# Antibody swaps against a phage gp6-like head-tail connector protein

The target, a phage gp6-like head-tail connector protein from Paracoccus: MRFTRSPITAAPVAFDDAKAHCRVLHDDEDLIIQRYLMAAAREVEAHCEIALTRQTISLGLDADPGETISLPVGPLAADALVTADGIPVDPLDIEGGRYPRLTLSDHSGGWVQITYEAGFGDTSNNVPDDLQLAVMEQVAHAYDHRADPDAKPGLTPAAARICARHRRVAL

The starting Fv (chains numbered sequentially; H: marks heavy residues, L: light, and no prefix the target's): VH: QVQLVQSGAEVKKPGSSVKVSCKASGYTFTDFAIHWVRQAPGQGLEWIGVIIPVFNFPAYNQKFKGRATITADKSTSTAYMELSSLRSEDTAVYYCARIGRLSSPSGNGFDVWGQGTLVTVSS VL: QIQLTQSPSSLSASVGDRVTITCSASSSVSFMYWYQQKPGKAPKAWIYKASNLASGVPSRFSGSGSGTDYTLTISSLQPEDFATYYCQQADGDEYTFGGGTKVEIK

Folding the sequences together gives this model.
């Protein structure tokens, strides 16, 4: 299922915490570390199929009348606005939580554009501690290997184990 | 002396692509991120994206995702920005710029800019 | 994206006037920057991390602010200060600039 995410506006880990995890005591590389933090956040979000801080998810699909669809990114944000073709969805048709689902009770069939908000909250304080650690592990790995031509992309083993606890189990 | 020298002005037709180069000198290319910023005539500055050359690691303004490609060649100390499916509203001066260090004389904002590359898109 | 709103979009002032330009962010930022641009030239680093003057910037310039509200102040406007000033944030995964404030000398 193809979807888009809005840009990160609130980091899922406080910058000072991510920097401290890199064991950096000077300020010279702050903006490079900030780039690594944003990249690490996206890597964790993609692997876990989550939104860390609040973001807008947009997707389009062909759906039958009354179809219930599983939304690709969770958790559903607190008080999330959910729209189908720009029209707010009835709260009774929304199943929230980590694995949100949407019933298209008013959909007459065919293409629908869905927009909703996902995330654990508006700031890093809302992000579970283990997911914050996963992000910080990724930042530190990127920082430590920034000049290594053999550095591998993707999650470290530690971050991947944390993400496994948060990812939907395929049945 | 730290310099970013860009390729020359280009005139392009709608639907085509442009690739602007940015050659760095006077510093260690892989130690600094290179950003791309554009400015349409009479308009403000618009961020296009960034590359971290050591990893060849780009990021993009959502507006340009799918059309912009930012790359770096470490062996020539050169960054590139390619914009495809050009439209008349893509007419602008395109800048590359480096993020400095906090200890640098001008701090850790965009401390060094290229001279700019005018790209004109017209039929 | 974090939106930056500069105010005013333009102003005219006399030599010696105190000039204040504001930059308001749609969410809290801590990495805030200012640039000066003269016509036909690339922008120049002017103020970094909200309040630090770049090398060569006259002491009549100052920057202040935190969270969502930032200012650039010129204590006594000079003819060479005719330019457009831009704020820029680096907290989001996408950098953004303010719309610019054009300063004209009367």
């Amino acid at each position: 299922m193809r979807f888009t995410r809005s840009p990160i506006t609130a980091a899922p880990v406080a910058f000072d915490d991510a920097k401290a995890h890199c064991r950096v005591l000077h300020d010279d590389e702050d903006l490079i570390i900030q780039r690594y933090l944003m990249a690490a956040a996206r890597e964790v979000e993609a692997h876990c199929e989550i939104a860390l801080t609040r973001q807008t998810i947009s997707l389009g699909l062909d759906a039958d009348p009354g179809e219930t669809i599983s939304l690709p990114v969770g958790p559903l944000a607190a008080d999330a606005l959910v729209t189908a073709d720009g029209i707010p969805v009835d709260p009774l048709d929304i199943e929230g939580g980590r694995y949100p689902r949407l019933t298209l009770s008013d959909h007459s069939g065919g293409w629908v554009q869905i927009t909703y908000e996902a995330g654990f909250g508006d700031t890093s304080n809302n992000v579970p501690d283990d997911l914050q650690l996963a992000v910080m592990e990724q930042v530190a790995h990127a920082y430590d290997h920034r000049a290594d031509p053999d550095a591998k992309p993707g999650l470290t083993p530690a971050a991947a184990r944390i993400c496994a606890r948060h990812r939907r189990v395929a049945l | 002396q730290v310099q970013l020298v860009q390729s020359g002005a280009e005139v392009k037709k709608p639907g085509s692509s442009v690739k602007v180069s940015c050659k760095a000198s006077g510093y260690t290319f892989t130690d600094f991120a290179i950003h791309w910023v554009r400015q349409a005539p009479g308009q403000g500055l618009e961020w296009i994206g960034v590359i971290i050359p050591v990893f060849n690691f780009p990021a993009y303004n959502q507006k340009f995702k799918g059309r912009a490609t930012i790359t770096a060649d470490k062996s020539t100390s050169t960054a590139y920005m390619e914009l495809s499916s050009l439209r008349s509203e893509d007419t602008a001066v395109y800048y590359c710029a480096r993020i400095g260090r906090l200890s640098s004389p001008s701090g850790n904002g965009f401390d060094v800019w290229g001279q700019g590359t005018l790209v004109t898109v017209s039929s | 994206q974090i939106q930056l709103t500069q105010s005013p979009s333009s102003l005219s002032a006399s030599v010696g006037d105190r000039v204040t330009i504001t930059c308001s962010a749609s969410s809290s930022v801590s990495f805030m920057y200012w640039y000066q641009q003269k016509p036909g030239k690339a922008p120049k680093a002017w103020i970094y991390k909200a309040s630090n003057l770049a090398s060569g910037v006259p002491s009549r310039f100052s920057g202040s602010g935190s969270g969502t509200d930032y200012t650039l102040t010129i204590s006594s406007l000079q003819p060479e200060d005719f330019a457009t000033y831009y704020c820029q944030q680096a907290d989001g995964d996408e950098y953004t600039f303010g719309g610019g404030t054009k300063v004209e000398i009367k």

All structures and binding effects here are inferred by computation, not observed.

## H:R101N

Q: H:R101, in CDR-H3, lies against target D28 and E29. What does asparagine do here?

A: It is predicted to weaken binding greatly, and no reliable pose emerges. This acidic patch probably favors a long, positive side chain. The start remains the reference, the best design so far.

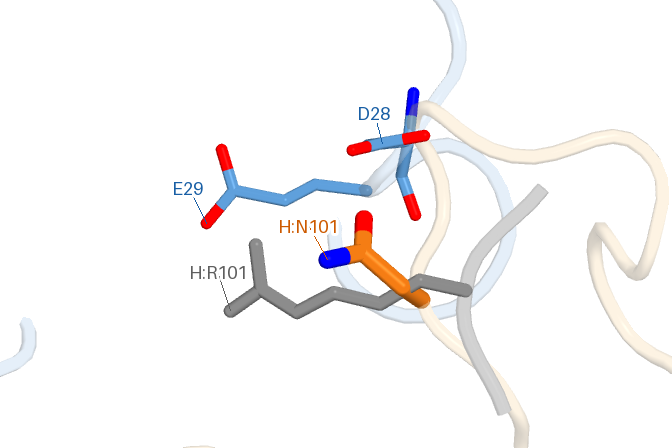
H:R101N overlaid on the reference pose near D28 and E29, with the old side chain gray, the new orange and target residues blue. Dashes in these pictures mark polar contacts in a single prediction; the text counts only contacts that most of the models share.

## H:V54A

Q: In CDR-H2, H:V54 touches target R146 and A147. How does alanine compare?

A: The swap is predicted to strengthen binding and enters the reference. Alanine keeps only R146. A smaller group may sit more easily against this loop, though the contacts alone do not explain the gain.

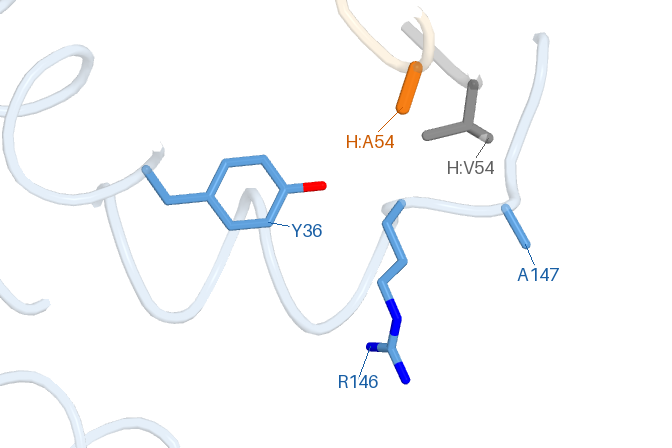
H:V54A beside target Y36, R146 and A147.

## L:D93E

Q: L:D93, in CDR-L3, hydrogen-bonds through its backbone to target I8 and R35, and forms salt bridges with R35 and R42. What if it becomes glutamate?

A: Binding is predicted to strengthen, making this the reference. Glutamate gives up the R35 salt bridge, keeps the other links, bonds its side chain to the I8 backbone and rests against M38 and R42. Extra reach may help, although aspartate makes similar contacts in the starting model.

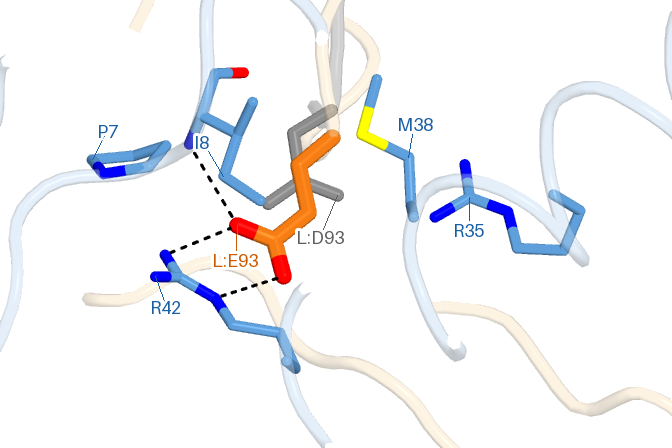
L:D93E among target P7, I8, R35, M38 and R42.

## L:A90Q

Q: L:A90, in CDR-L3, touches target L31. How does glutamine fare?

A: A large weakening of binding is predicted, with no dependable pose. The space beside this leucine may be too tight for a longer, polar group.

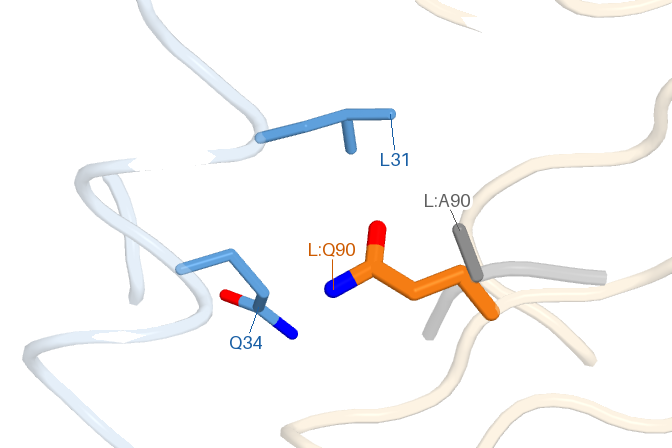
L:A90Q overlaid on the reference pose near target L31 and Q34.

## H:R101P + L:A90R + L:E94P

Q: H:R101 forms salt bridges with target D28 and E29, L:A90 touches L31, and L:E94 touches P7. What do two prolines and an arginine do?

A: Together they are predicted to weaken binding sharply, leaving the pose uncertain. Lost charge pairing, crowding or constrained loops could each contribute.

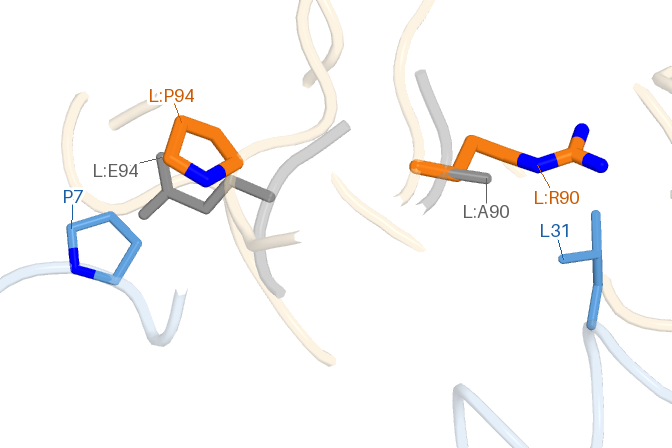
L:A90R and L:E94P overlaid on the reference pose near target P7 and L31.

## H:R101P + L:F31Y + L:G92F

Q: H:R101 pairs with target D28 and E29, L:F31 in CDR-L1 contacts D30 and L31, and L:G92 in CDR-L3 grazes I8, R35 and M38. How do proline, tyrosine and phenylalanine compare?

A: Predicted binding is much weaker, and the antibody cannot be placed reliably. Losing arginine is a plausible cause, but the aromatic swaps cannot be judged separately.

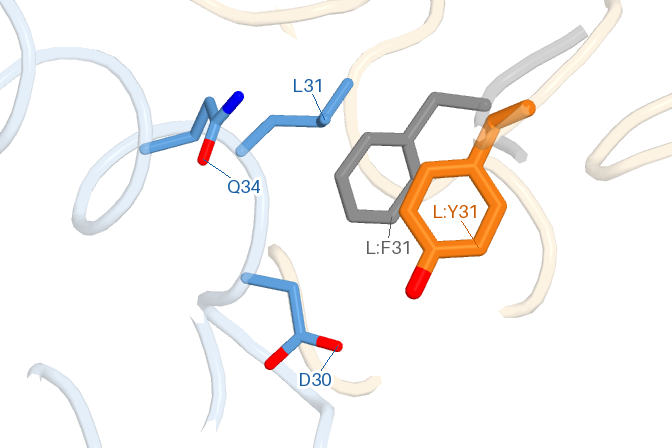
L:F31Y overlaid on the reference pose near target D30, L31 and Q34.

## H:V50W + H:A54D + L:E93V

Q: H:V50, in CDR-H2, brushes target R35, H:A54 touches R146, and L:E93 links to I8, R35, M38 and R42. What follows from tryptophan, aspartate and valine?

A: The combination is predicted to weaken binding greatly and gives no trustworthy pose. Valine cannot form the R42 salt bridge, and tryptophan may crowd R35, but no swap is isolated.

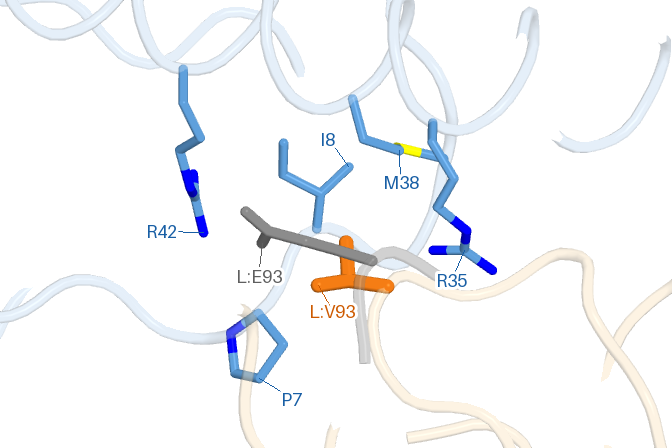
L:E93V with target P7, I8, R35, M38 and R42.

## H:N108Y + L:F31I + L:Y95Q

Q: H:N108 in CDR-H3 touches target L31, L:F31 meets D30 and L31, and L:Y95 in CDR-L3 skims L31 and R35. What happens when all three change?

A: Binding is expected to weaken severely, with the pose unresolved. Reshaping several neighbors of target L31 at once may spoil the fit around it.

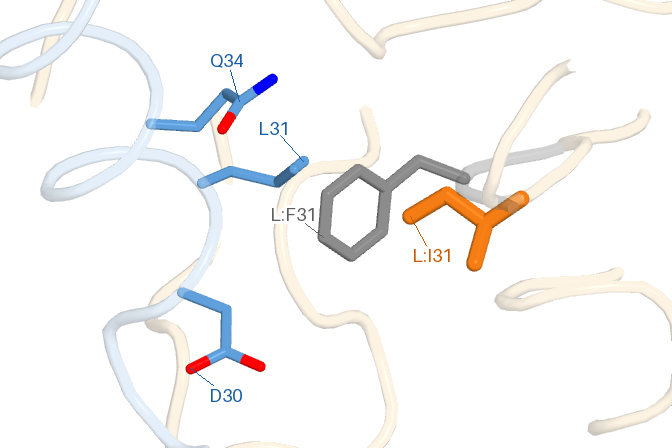
L:F31I overlaid on the reference pose near target D30, L31 and Q34.

## L:E93Q

Q: L:E93 hydrogen-bonds to target I8 and pairs with R42. What does glutamine, similar in shape but neutral, do?

A: This swap alone is predicted to weaken binding greatly, and no credible pose remains. Since length is preserved, the negative charge facing R42 probably matters.

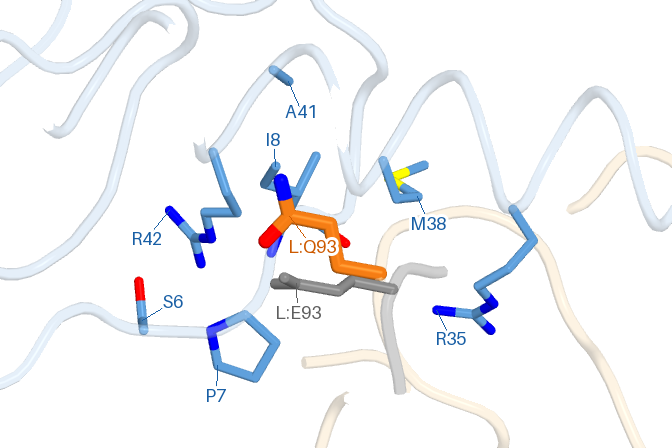
L:E93Q overlaid on the reference pose near target I8, R35, M38 and R42.

## H:L102Y + H:N108S + L:D91S

Q: H:L102, in CDR-H3, touches target D27 and bonds through its backbone to D28. H:N108 meets L31, and the L:D91 backbone bonds to Q34. How do tyrosine and two serines fare?

A: They are predicted to weaken binding. L:S91 keeps the Q34 bond, but both heavy positions lose steady contact, and L:A90 leaves target L31. New contacts elsewhere, including a salt bridge from L:K49 to D27, apparently do not compensate.

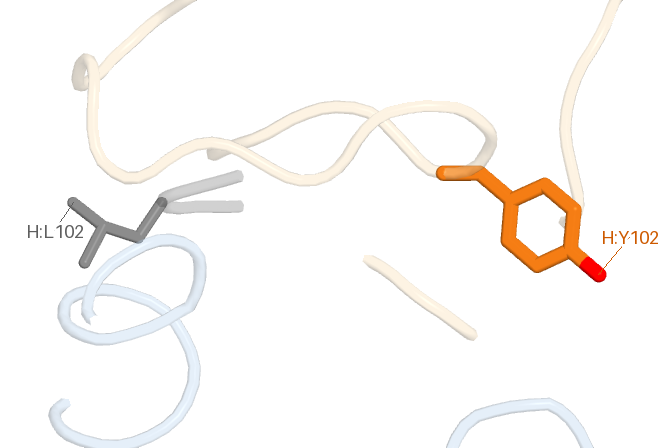
H:L102Y with the reference overlaid on the new pose and no target residue near enough to draw.

## H:V50Q

Q: H:V50 makes only glancing contact with target R35. What does glutamine change?

A: Much weaker binding is predicted. The antibody adopts a different pose, in which glutamine has no lasting target contact. A compact, nonpolar residue may be needed to support the original arrangement.

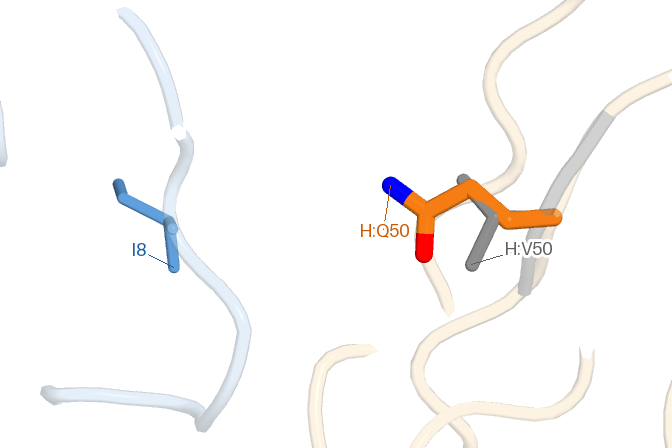
H:V50Q near target I8, with the reference overlaid on the new pose.

## H:F57W + L:F31L + L:G92M

Q: H:F57, in CDR-H2, touches target A39, L:F31 meets D30 and L31, and L:G92 grazes I8, R35 and M38. What do tryptophan, leucine and methionine do?

A: They are predicted to strengthen binding, and all three join the reference. H:W57 spans Y36, A39, E43 and A142. L:M92 lies against T9, A11 and M38, its backbone bonding to R35, and H:T30 gains a bond to the R146 backbone.

In exchange, L:L31 only brushes target L31, L:Y33 and L:A90 leave that residue, and L:I2 leaves T9. Broader packing by tryptophan and methionine may outweigh these losses, though the credit belongs to the set.

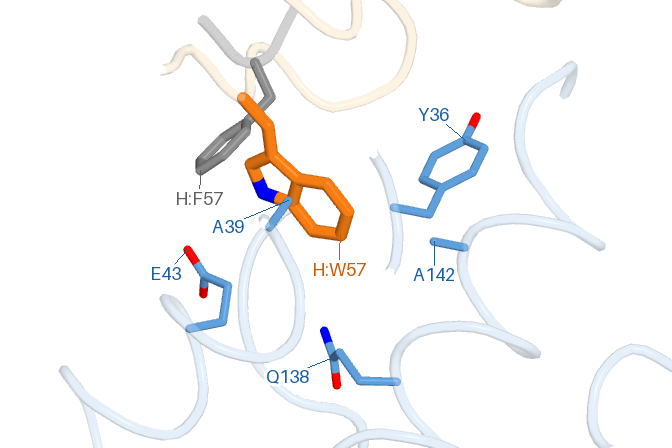
H:F57W among target Y36, A39, E43, Q138 and A142.

## H:W57F

Q: H:W57 covers target Y36, A39, E43 and A142. What if it alone returns to phenylalanine?

A: The reversal is predicted to weaken binding sharply, with no settled pose. The larger ring appears important alongside L:L31 and L:M92. Earlier references manage with phenylalanine, so the size of the loss probably depends on that context.

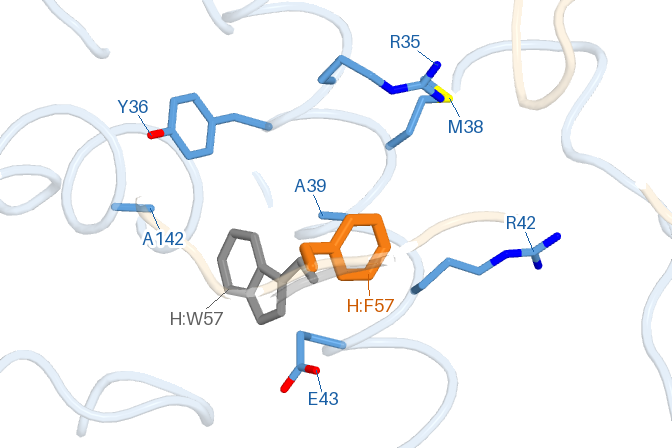
H:W57F overlaid on the reference pose near target Y36, A39, E43 and A142.

## L:E93M

Q: L:E93 contacts target I8, R35 and M38 and pairs with R42. How does methionine compare?

A: Predicted binding weakens greatly, and the placement is unreliable. Methionine offers length without charge, which, as with glutamine, suggests that the carboxylate is needed.

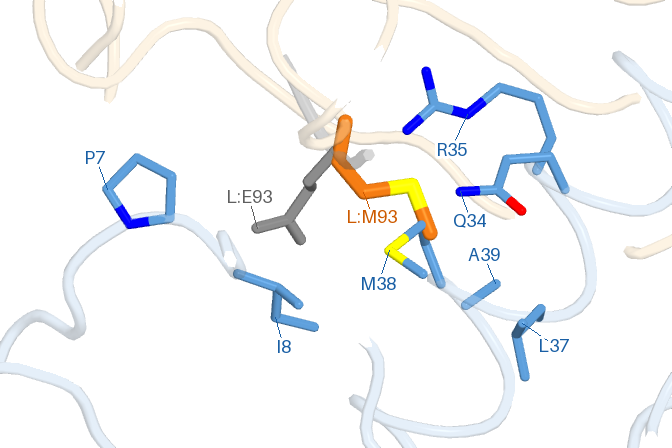
L:E93M overlaid on the reference pose near target P7, I8, R35 and M38.

## H:R101G

Q: H:R101 rests against target D28 and forms a salt bridge with E29. What happens without its side chain?

A: Glycine is predicted to weaken binding severely and holds no steady contact. H:L102 moves from D27 to E29, while H:F55 and H:W57 lose Y36. H:Q62 and L:Y33 gain contacts, but the arginine seems to help seat the wider interface.

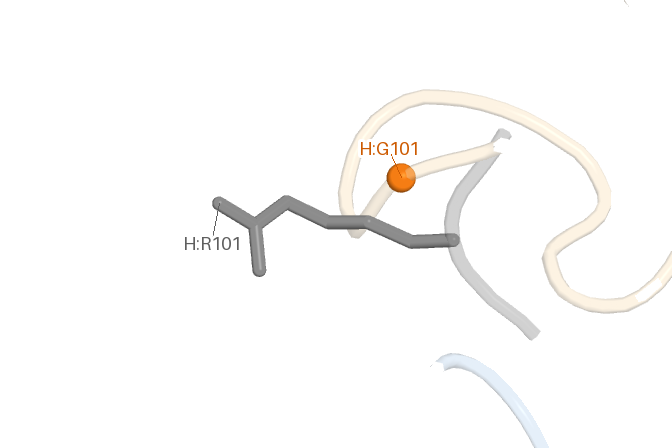
H:R101G with the reference overlaid on the new pose and no target residue within drawing range.

## H:A54V + H:W57K + H:R101P

Q: H:A54 touches target R146, H:W57 covers the patch around A39, and H:R101 pairs with E29. What do valine, lysine and proline bring?

A: A steep loss of binding is predicted, without a dependable pose. Each swap removes a residue favored in a single-swap comparison, so all three may contribute.

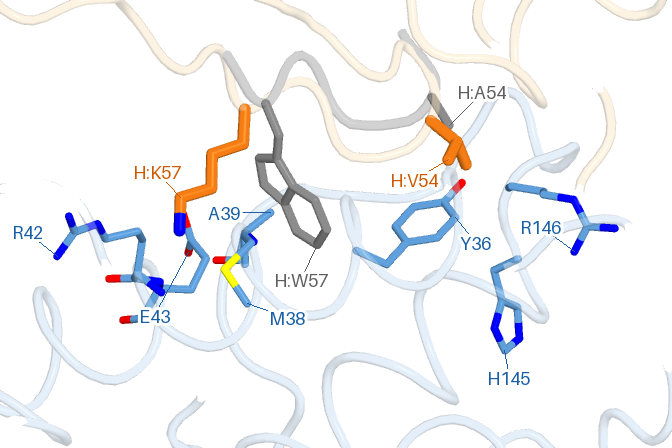
H:W57K and H:A54V overlaid on the reference pose near target Y36, A39, E43 and R146.

## H:N108Y

Q: H:N108 sits against target L31. What does tyrosine do on its own?

A: It is predicted to weaken binding greatly. The pose shifts, leaving tyrosine faintly touching R54, T56 and E117. H:V50 loses R35, and H:F55 and H:W57 lose Y36. The ring is probably too bulky for the original site.

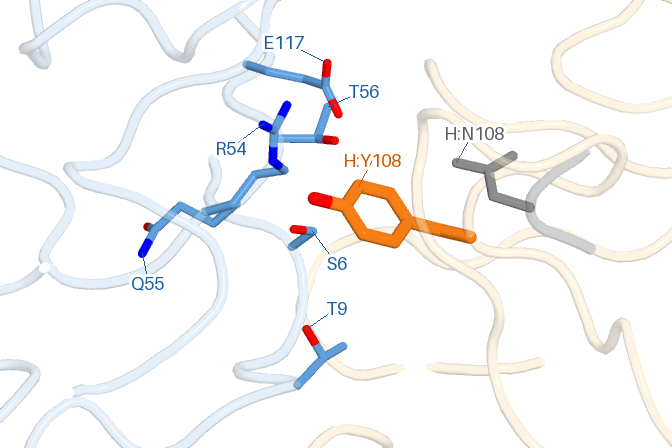
H:N108Y near target R54, T56 and E117, with the reference overlaid on the new pose.

## H:V54A + H:F57W + L:F31L + L:G92M + L:D93E

The best design overall carries these five swaps and is predicted to bind far more strongly than the start: VH: QVQLVQSGAEVKKPGSSVKVSCKASGYTFTDFAIHWVRQAPGQGLEWIGVIIPAFNWPAYNQKFKGRATITADKSTSTAYMELSSLRSEDTAVYYCARIGRLSSPSGNGFDVWGQGTLVTVSS VL: QIQLTQSPSSLSASVGDRVTITCSASSSVSLMYWYQQKPGKAPKAWIYKASNLASGVPSRFSGSGSGTDYTLTISSLQPEDFATYYCQQADMEEYTFGGGTKVEIK

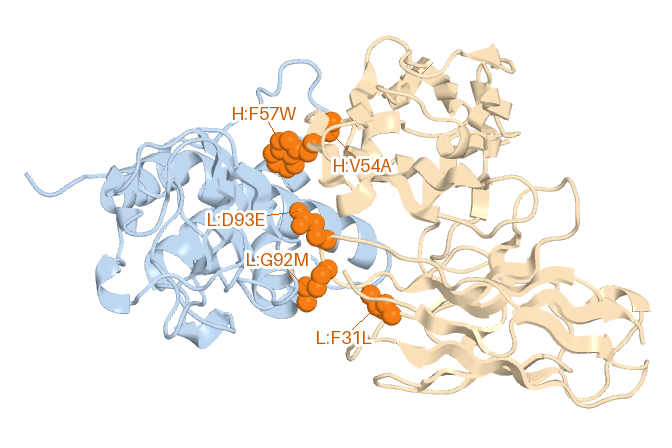
The final complex, with the target pale blue, the binder pale orange and side chains that differ from the start as orange spheres.

## What this target wants from a binder

The predictions favor complementary charges at two sites: arginine at H:101 beside target D28 and E29, and glutamate at L:93 beside R42. Hydrogen bonds reinforce both, from H:L102 and H:S103 to D28 and from L:E93 to I8 and R35.

They also favor broad aromatic packing by H:F55 and H:W57 around Y36 and A142, with a small alanine at H:54 against R146. Methionine at L:92 and leucine at L:31 are supported only as a set with H:W57.

The models disfavor removing either charge, shrinking H:W57 in this background, or placing glutamine at H:50. Around target L31, they prefer compact residues, alanine at L:90 and asparagine at H:108, over the bulkier glutamine and tyrosine.